Target, an HPt domain-containing protein from Treponema sp.: MDLCETLATINVDIEEALGRFMGNKDLLVMMYKKMPDSINKNKDIIPDIQAGNIDAAIQKAHTLKGNMGNLSIKPMYEAYAKITEQLRAGDTAGATEGVNAIQDYQNKLLEILANC

Starting antibody Fv, with heavy (HC) and light (LC) chains each numbered sequentially: VH: QVQLTESGPGLVAPSQSLSITCTVSGFSSTNYLDHWVRQPPGKGLEWLVVIFSDGSAFYNSALKSRLSISKDNSKSQVFLKMNSLQTDDTAMYYCARLSKKPYWGQGTTLTVSS VL: DIELTQSPATLSVTPGDSVSLSCRASQSIDDELHWYQQKSHESPRLLIKYVSKSVSGIPSRFSGSGSGTDFTLSINSVETEDFGMYFCQQSSGSNYTFGGGTKLEIK

Predicted starting complex, target first:
């Protein structure tokens, strides 16, 4: 299976993403391949929460929300959208739970992208 | 409803720079990409650029050295700049916001003439 | 860049006629060919995506076919609202390119 077919098996909405890209599959694939760097750059949300750096945690969660939304990576988009709102509302316990809950999916996505 | 409105200078001389603004109203979704496309008089469409949520962009490779795009989310605006204008840059310039549904502006005309 | 050649440049028809518009790519683009309509003084509207896939809100009289380098947009029983410009667009390369267009006009 090609990358887009594989991603579709883990609730990535390829057709929705292609609509935003005016049907440019090569550009869409290039953007998927950039996501490991984006995830790594924004991974330390829980350390920021624990240090009281709530604004930094919000910025990281919001960046992941935006990138995952542009690429229709639905589970991560919804997780980081909720985490962003929880952090803005002061619900750091809920946000921490949300970050921990999405890690298995996120690791699966990273594994797929490493093998392409 | 959703409305995209392009505004620009209308007439510019060769070698000058273009700045066109796309203003978006009535749009409430968070997942979209913004594109610019132009159409010379009586000719087909030419894609120029797409901008992503993180502000990064991909440009038409033939025009990349002369184009830049930026945005101001607080004003719901997207900005296209093109340098070193020539007469063959005369065209209708459209912005398009592609989300669940495609939204296009009505376009703004640029004439490059001495 | 991948060039798209559309023919004919102009197609004059009477409402009720059925017509075919051609788009030829300079190299294979598999199924990455899309069709747009542009009426006078309007922005482009997507008609068909990926050669033959329907777009919500587009009348069923529009259909597409082809593969590789040769593609066709068909309009079964042209209506007066269909007159205007038609463009093909490819998404196979790093740049999007559009054809030069076919003008559909009343005979």

Every structure and binding outcome here is a computed prediction, not a measurement.

## Variant 1

What is the expected binding outcome of HC L33P + LC K49D + LC S92E?

Prediction: Probably greatly diminished binding. No reliable pose emerges, so any explanation is tentative. In the starting design, the first template, HC Leu33 rests against target Arg20, Phe21 and Asn70, and LC Lys49 pairs with target Glu15. Proline may distort the loop, while the new acids may repel target Glu15 and Asp26.

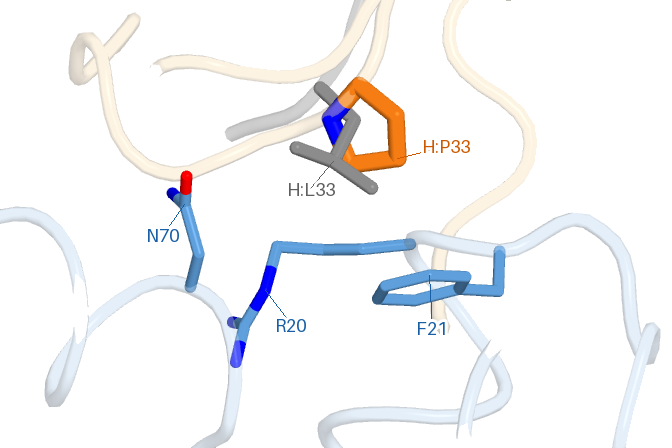
HC L33P, overlaid on the template's pose near target Arg20, Phe21 and Asn70, with the old side chain gray, the new orange and the target blue. Throughout, dashed lines are the polar contacts of just the one model drawn; some don't hold up in repeat predictions, and the text doesn't count them.

## Variant 2

Is LC S94P likely to strengthen binding?

Prediction: No, probably neutral. A glancing contact with target Asn24 becomes a hydrogen bond from the binder's backbone, without evident benefit. The template stays.

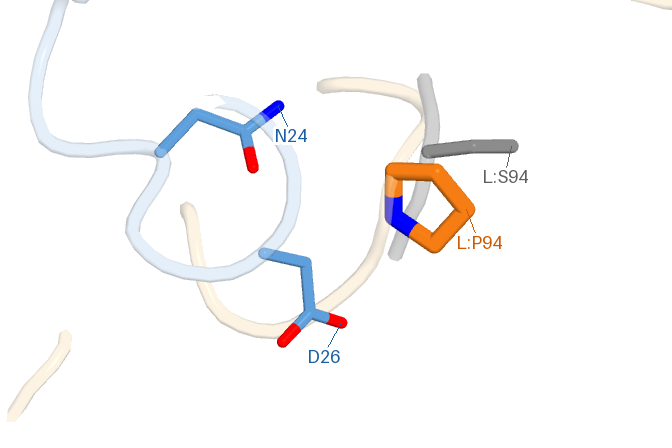
LC S94P beside target Asn24 and Asp26.

## Variant 3

Is HC F58L + LC E32D favourable or unfavourable for binding?

Prediction: Unfavourable. HC Leu58 still meets target Leu27 and Met30, but may cover this hydrophobic patch less fully than phenylalanine. The shorter LC Asp32 loses faint contacts with target Gly23 and Lys25. Either mutation could be responsible.

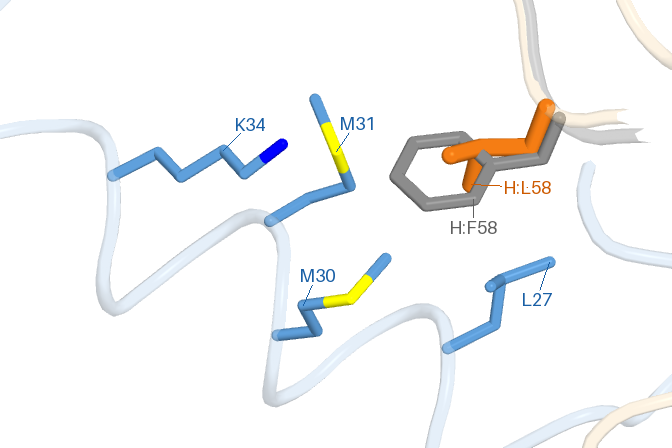
HC F58L beside target Leu27, Met30, Met31 and Lys34.

## Variant 4

What is the expected binding outcome of LC Y96W?

Prediction: Probably unchanged binding. Tryptophan keeps tyrosine's contacts with target Phe21, Met22 and Asn24, reaches Leu27 and adds a hydrogen bond to the Met22 backbone. The contacts do not explain the lack of gain, and tyrosine stays.

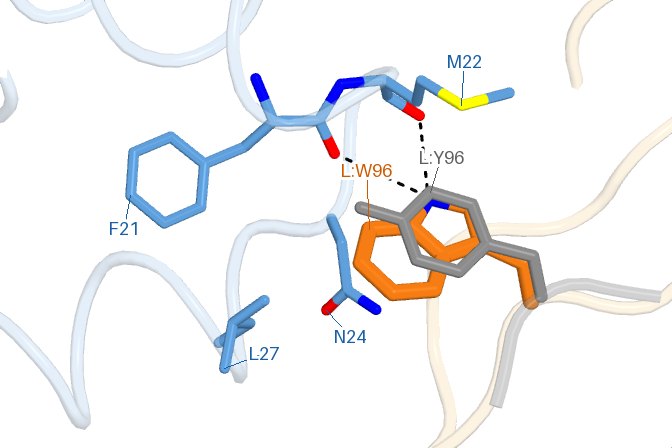
LC Y96W among target Phe21, Met22, Asn24 and Leu27.

## Variant 5

Is HC L33E + LC G93Y likely to strengthen binding?

Prediction: No, it probably weakens it greatly. The binder cannot be placed with confidence. Glutamate may bury a charge where HC Leu33 met target Phe21, and tyrosine may crowd target Asn24 and Asp26, which LC Gly93 only brushed.

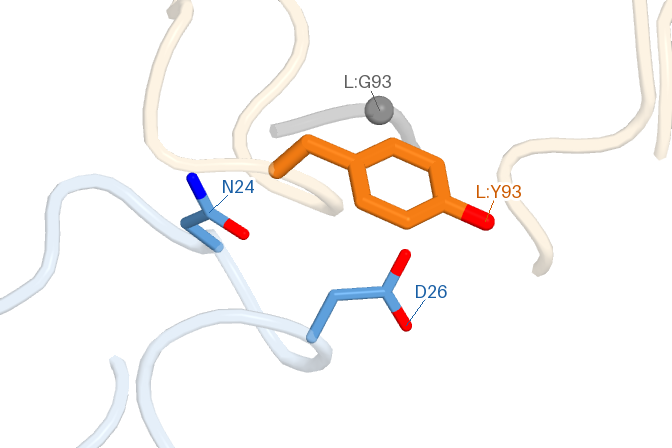
LC G93Y, overlaid on the template's pose near target Asn24 and Asp26.

## Variant 6

Is HC S53T + HC L98Q + LC S54L favourable or unfavourable for binding?

Prediction: Unfavourable. HC Thr53 preserves the hydrogen bonding to target Asn70, and LC position 54 has no lasting contact either way. HC Gln98 still meets target Arg20 and Met22. Its polar amide may suit methionine poorly, though the unchanged contacts leave the cause open.

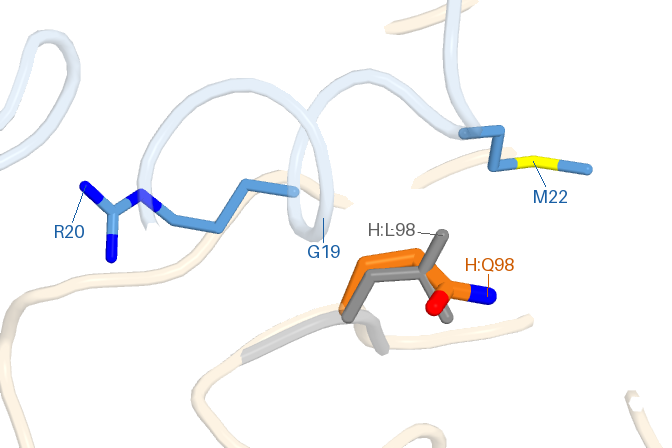
HC L98Q beside target Gly19, Arg20 and Met22.

## Variant 7

What is the expected binding outcome of LC Y96I?

Prediction: Probably improved binding. Isoleucine gives up the packing and hydrogen bond with target Phe21 but stays against Met22 and Asn24. The backbones of LC Gly93 and Asn95 gain hydrogen bonds to target Asn24, suggesting that a side chain smaller than tyrosine or tryptophan lets the loop settle closer. This variant becomes the template.

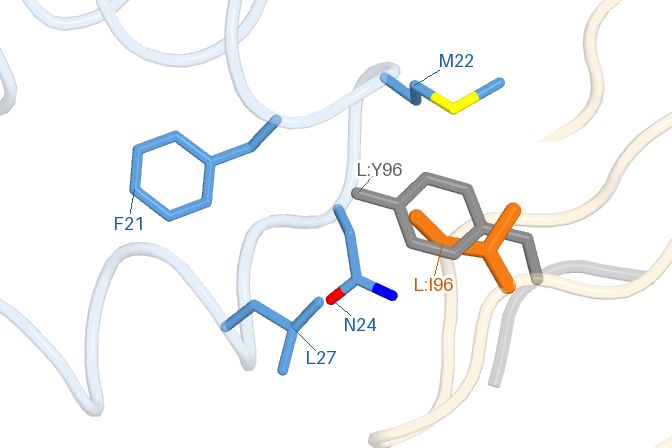
LC Y96I among target Phe21, Met22, Asn24 and Leu27.

## Variant 8

Is HC N31G + HC L33V + HC F52D likely to strengthen binding?

Prediction: Yes, likely. All three residues shrink. HC Gly31 loses target Tyr77 and only grazes Gly69. HC Val33 keeps target Arg20 and Phe21 but loses Asn70, while HC Asp52 retains only target Met31.

Elsewhere, HC Val50 gains target Phe21 and HC Ser56 gains target Met31 and Lys34, although LC Phe98 leaves target Met22. Less bulk may let neighbouring residues approach, but no single mutation can be credited. All three enter the template.

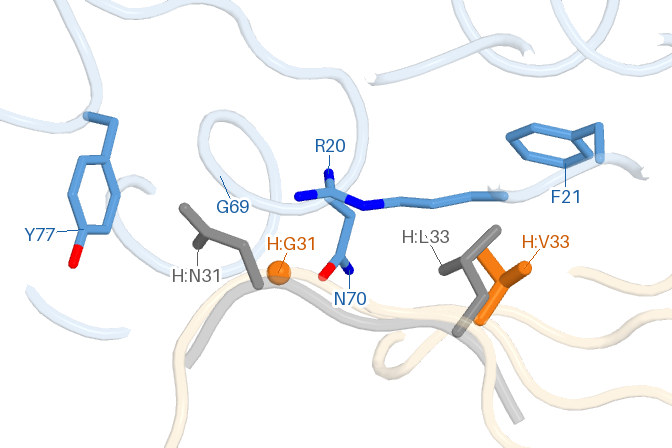
HC N31G + HC L33V near target Arg20, Phe21, Gly69, Asn70 and Tyr77.

## Variant 9

Is HC T30I + HC S53A + LC S91L favourable or unfavourable for binding?

Prediction: Unfavourable. HC Ile30 still lies against target Tyr77, but the hydrogen bonds from HC Ser53 to target Asn70 and from LC Ser91 to the target Gly23 backbone disappear. New bonds from the LC backbone to target Asn24, Lys25 and Asp26 apparently fail to make up for the missing hydroxyls.

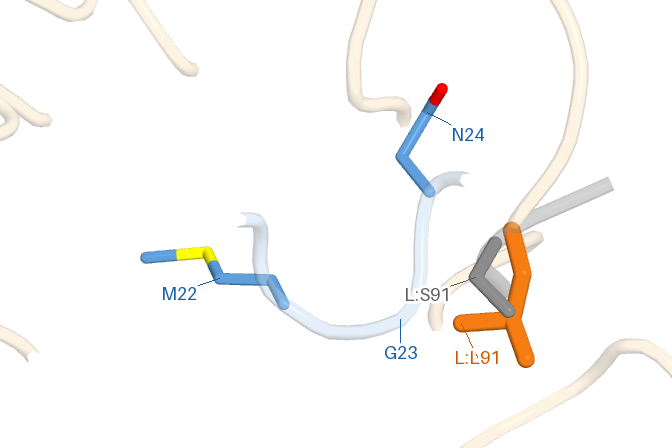
LC S91L beside target Met22, Gly23 and Asn24.

## Variant 10

What is the expected binding outcome of HC L98A?

Prediction: Probably diminished binding. Leucine spans target Arg20 and Met22, whereas alanine reaches only Arg20. With no other mutation present, lost hydrophobic contact with the methionine is the likely cause.

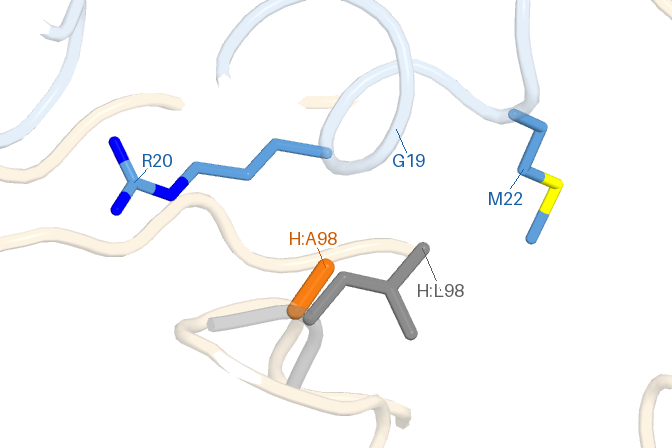
HC L98A beside target Gly19, Arg20 and Met22.

## Variant 11

Is HC Y32L + LC Y50D + LC S91N likely to strengthen binding?

Prediction: No, it probably weakens it greatly. The backbone at HC position 32 loses its hydrogen bond to target Asn70, and LC Asp50 loses tyrosine's faint contacts with target Leu18 and Gly23. LC Asn91 still bonds to the target Gly23 backbone but no longer packs there. These losses may add up, despite new contacts elsewhere.

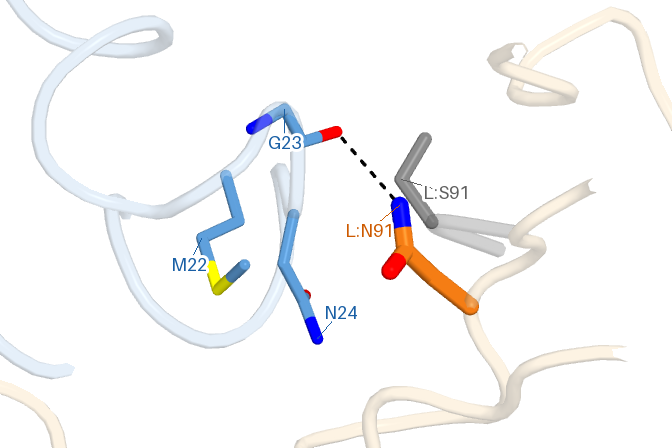
LC S91N beside target Met22, Gly23 and Asn24.

## Variant 12

Is HC V33F + HC S53N favourable or unfavourable for binding?

Prediction: Unfavourable. HC Phe33 reaches beyond valine's contacts to target Met31, Asn70 and Leu71, but HC Asn53 loses serine's hydrogen bond to target Asn70. HC Asp54 and Ser56 also leave target Asn67 and Met31, respectively, so the added bulk may displace their loop.

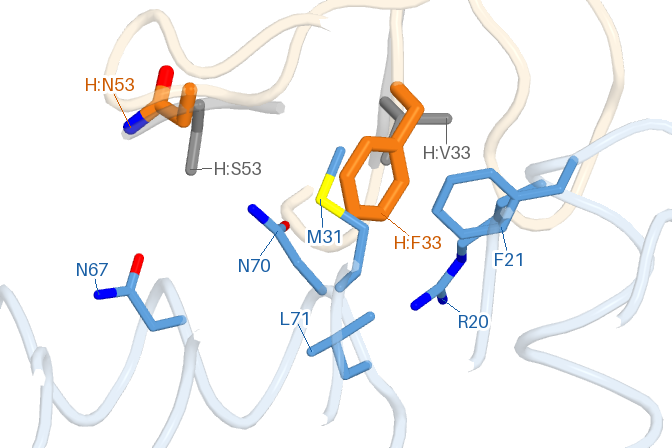
HC V33F + HC S53N near target Arg20, Phe21, Met31, Asn67, Asn70 and Leu71.

## Variant 13

What is the expected binding outcome of HC G31T + HC L98W?

Prediction: Probably diminished binding. HC Thr31 meets target Arg20 and Gly69 more fully than glycine, and HC Trp98 keeps leucine's partners, target Arg20 and Met22. HC Trp104 loses target Met22, while LC Lys53 gains a salt bridge to target Glu15. The contacts offer no clear explanation, though glycine's flexibility may matter.

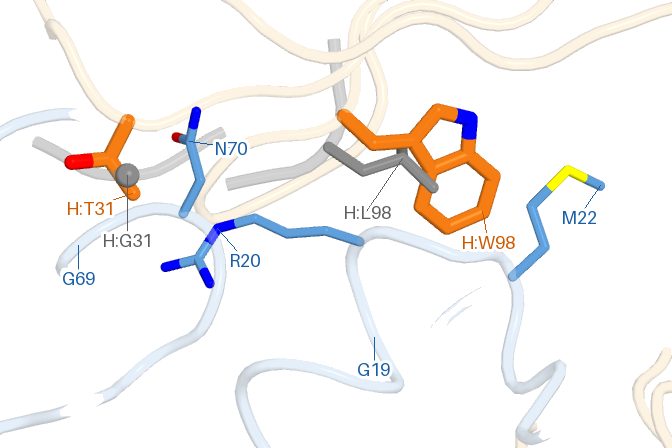
HC G31T + HC L98W near target Arg20, Met22, Gly69 and Asn70.

## Variant 14

Is HC S56I + HC L98W likely to strengthen binding?

Prediction: Yes, likely. HC Ile56 offers more hydrophobic surface to serine's partners, target Met31 and Lys34, and HC Trp98 again meets target Arg20 and Met22. HC Lys100 gains a salt bridge to target Glu16, and LC Gln89 settles against target Met22. Since Variant 13 shares the tryptophan, the difference points to adding HC Ile56, keeping HC Gly31, or both. The two mutations enter the template.

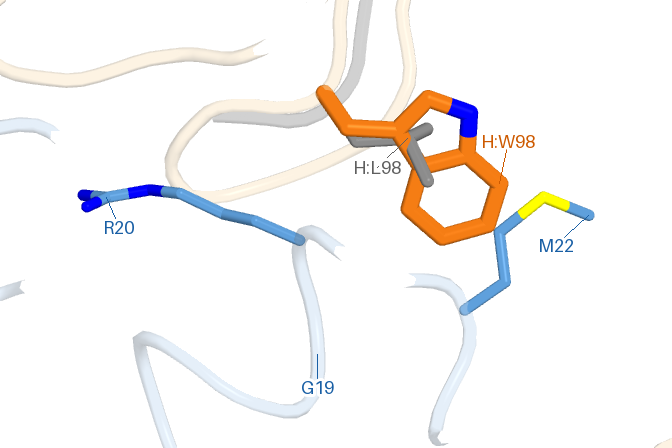
HC L98W beside target Gly19, Arg20 and Met22.

## Variant 15

Is HC D54N + LC K53N + LC S91Y favourable or unfavourable for binding?

Prediction: Strongly unfavourable. HC Asn54 turns a contact with target Asn67 into a hydrogen bond, and LC position 53 has no lasting contact either way. LC Tyr91 spreads across target Gly23 to Asp26, bonding to the backbone of Lys25 instead of Gly23. LC Gln89 and Ile96 lose packing against target Met22 and Leu27, respectively, suggesting that the ring wedges their loop away.

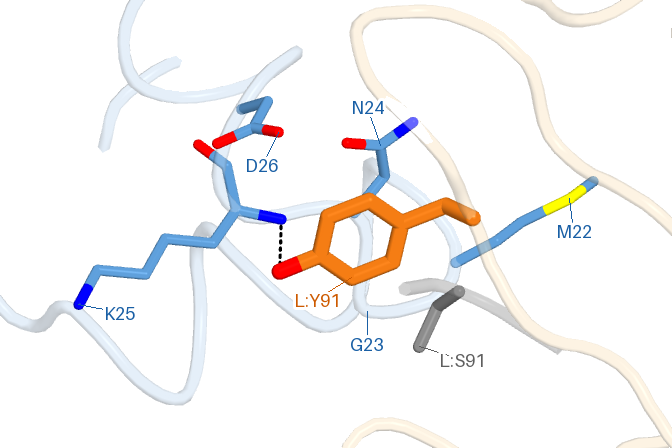
LC S91Y along target Met22 to Asp26.

## The resulting design

The best design comes from Variant 14 and carries HC N31G + HC L33V + HC F52D + HC S56I + HC L98W + LC Y96I. It is predicted to bind far better than the start, through a confidently modelled interface.

Its sequence: VH: QVQLTESGPGLVAPSQSLSITCTVSGFSSTGYVDHWVRQPPGKGLEWLVVIDSDGIAFYNSALKSRLSISKDNSKSQVFLKMNSLQTDDTAMYYCARWSKKPYWGQGTTLTVSS VL: DIELTQSPATLSVTPGDSVSLSCRASQSIDDELHWYQQKSHESPRLLIKYVSKSVSGIPSRFSGSGSGTDFTLSINSVETEDFGMYFCQQSSGSNITFGGGTKLEIK

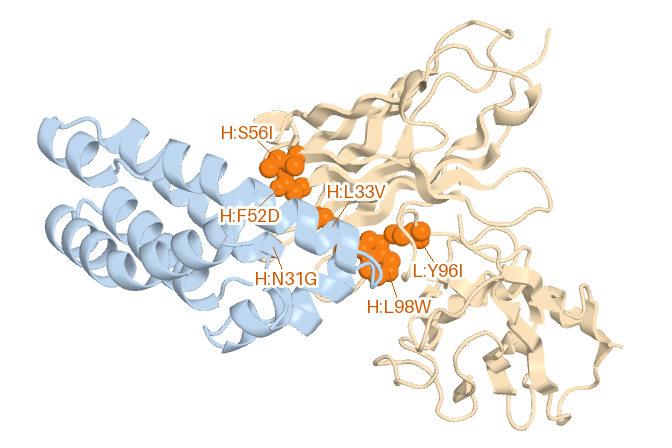
The whole complex, with the target pale blue, the binder pale orange and mutated side chains as orange spheres.

## What the target wants

The predictions favour hydrophobic cover for target Phe21, Met22, Leu27, Met30 and Met31. It comes from compact aliphatic residues at HC Val33, HC Val50, HC Ile56 and LC Ile96, the ring of HC Phe58, and a nonpolar side chain at HC position 98 long enough to reach target Met22.

Around this patch, they favour small hydrogen-bonding residues: HC Ser53 for target Asn70, LC Ser91 for the target Gly23 backbone, and the backbones of HC Gly31 and LC Gly93 for target Arg20 and Asn24, respectively. HC His35 and LC Gln89 also bond to the target backbone, and HC Lys100 pairs with target Glu16.

They disfavour trimming HC position 98 to alanine. Less certainly, because the mutations come in groups, they disfavour replacing either serine or putting proline, glutamate or phenylalanine at HC position 33. Extra contacts from a bulky residue do not guarantee better predicted binding, especially when its neighbours lose theirs.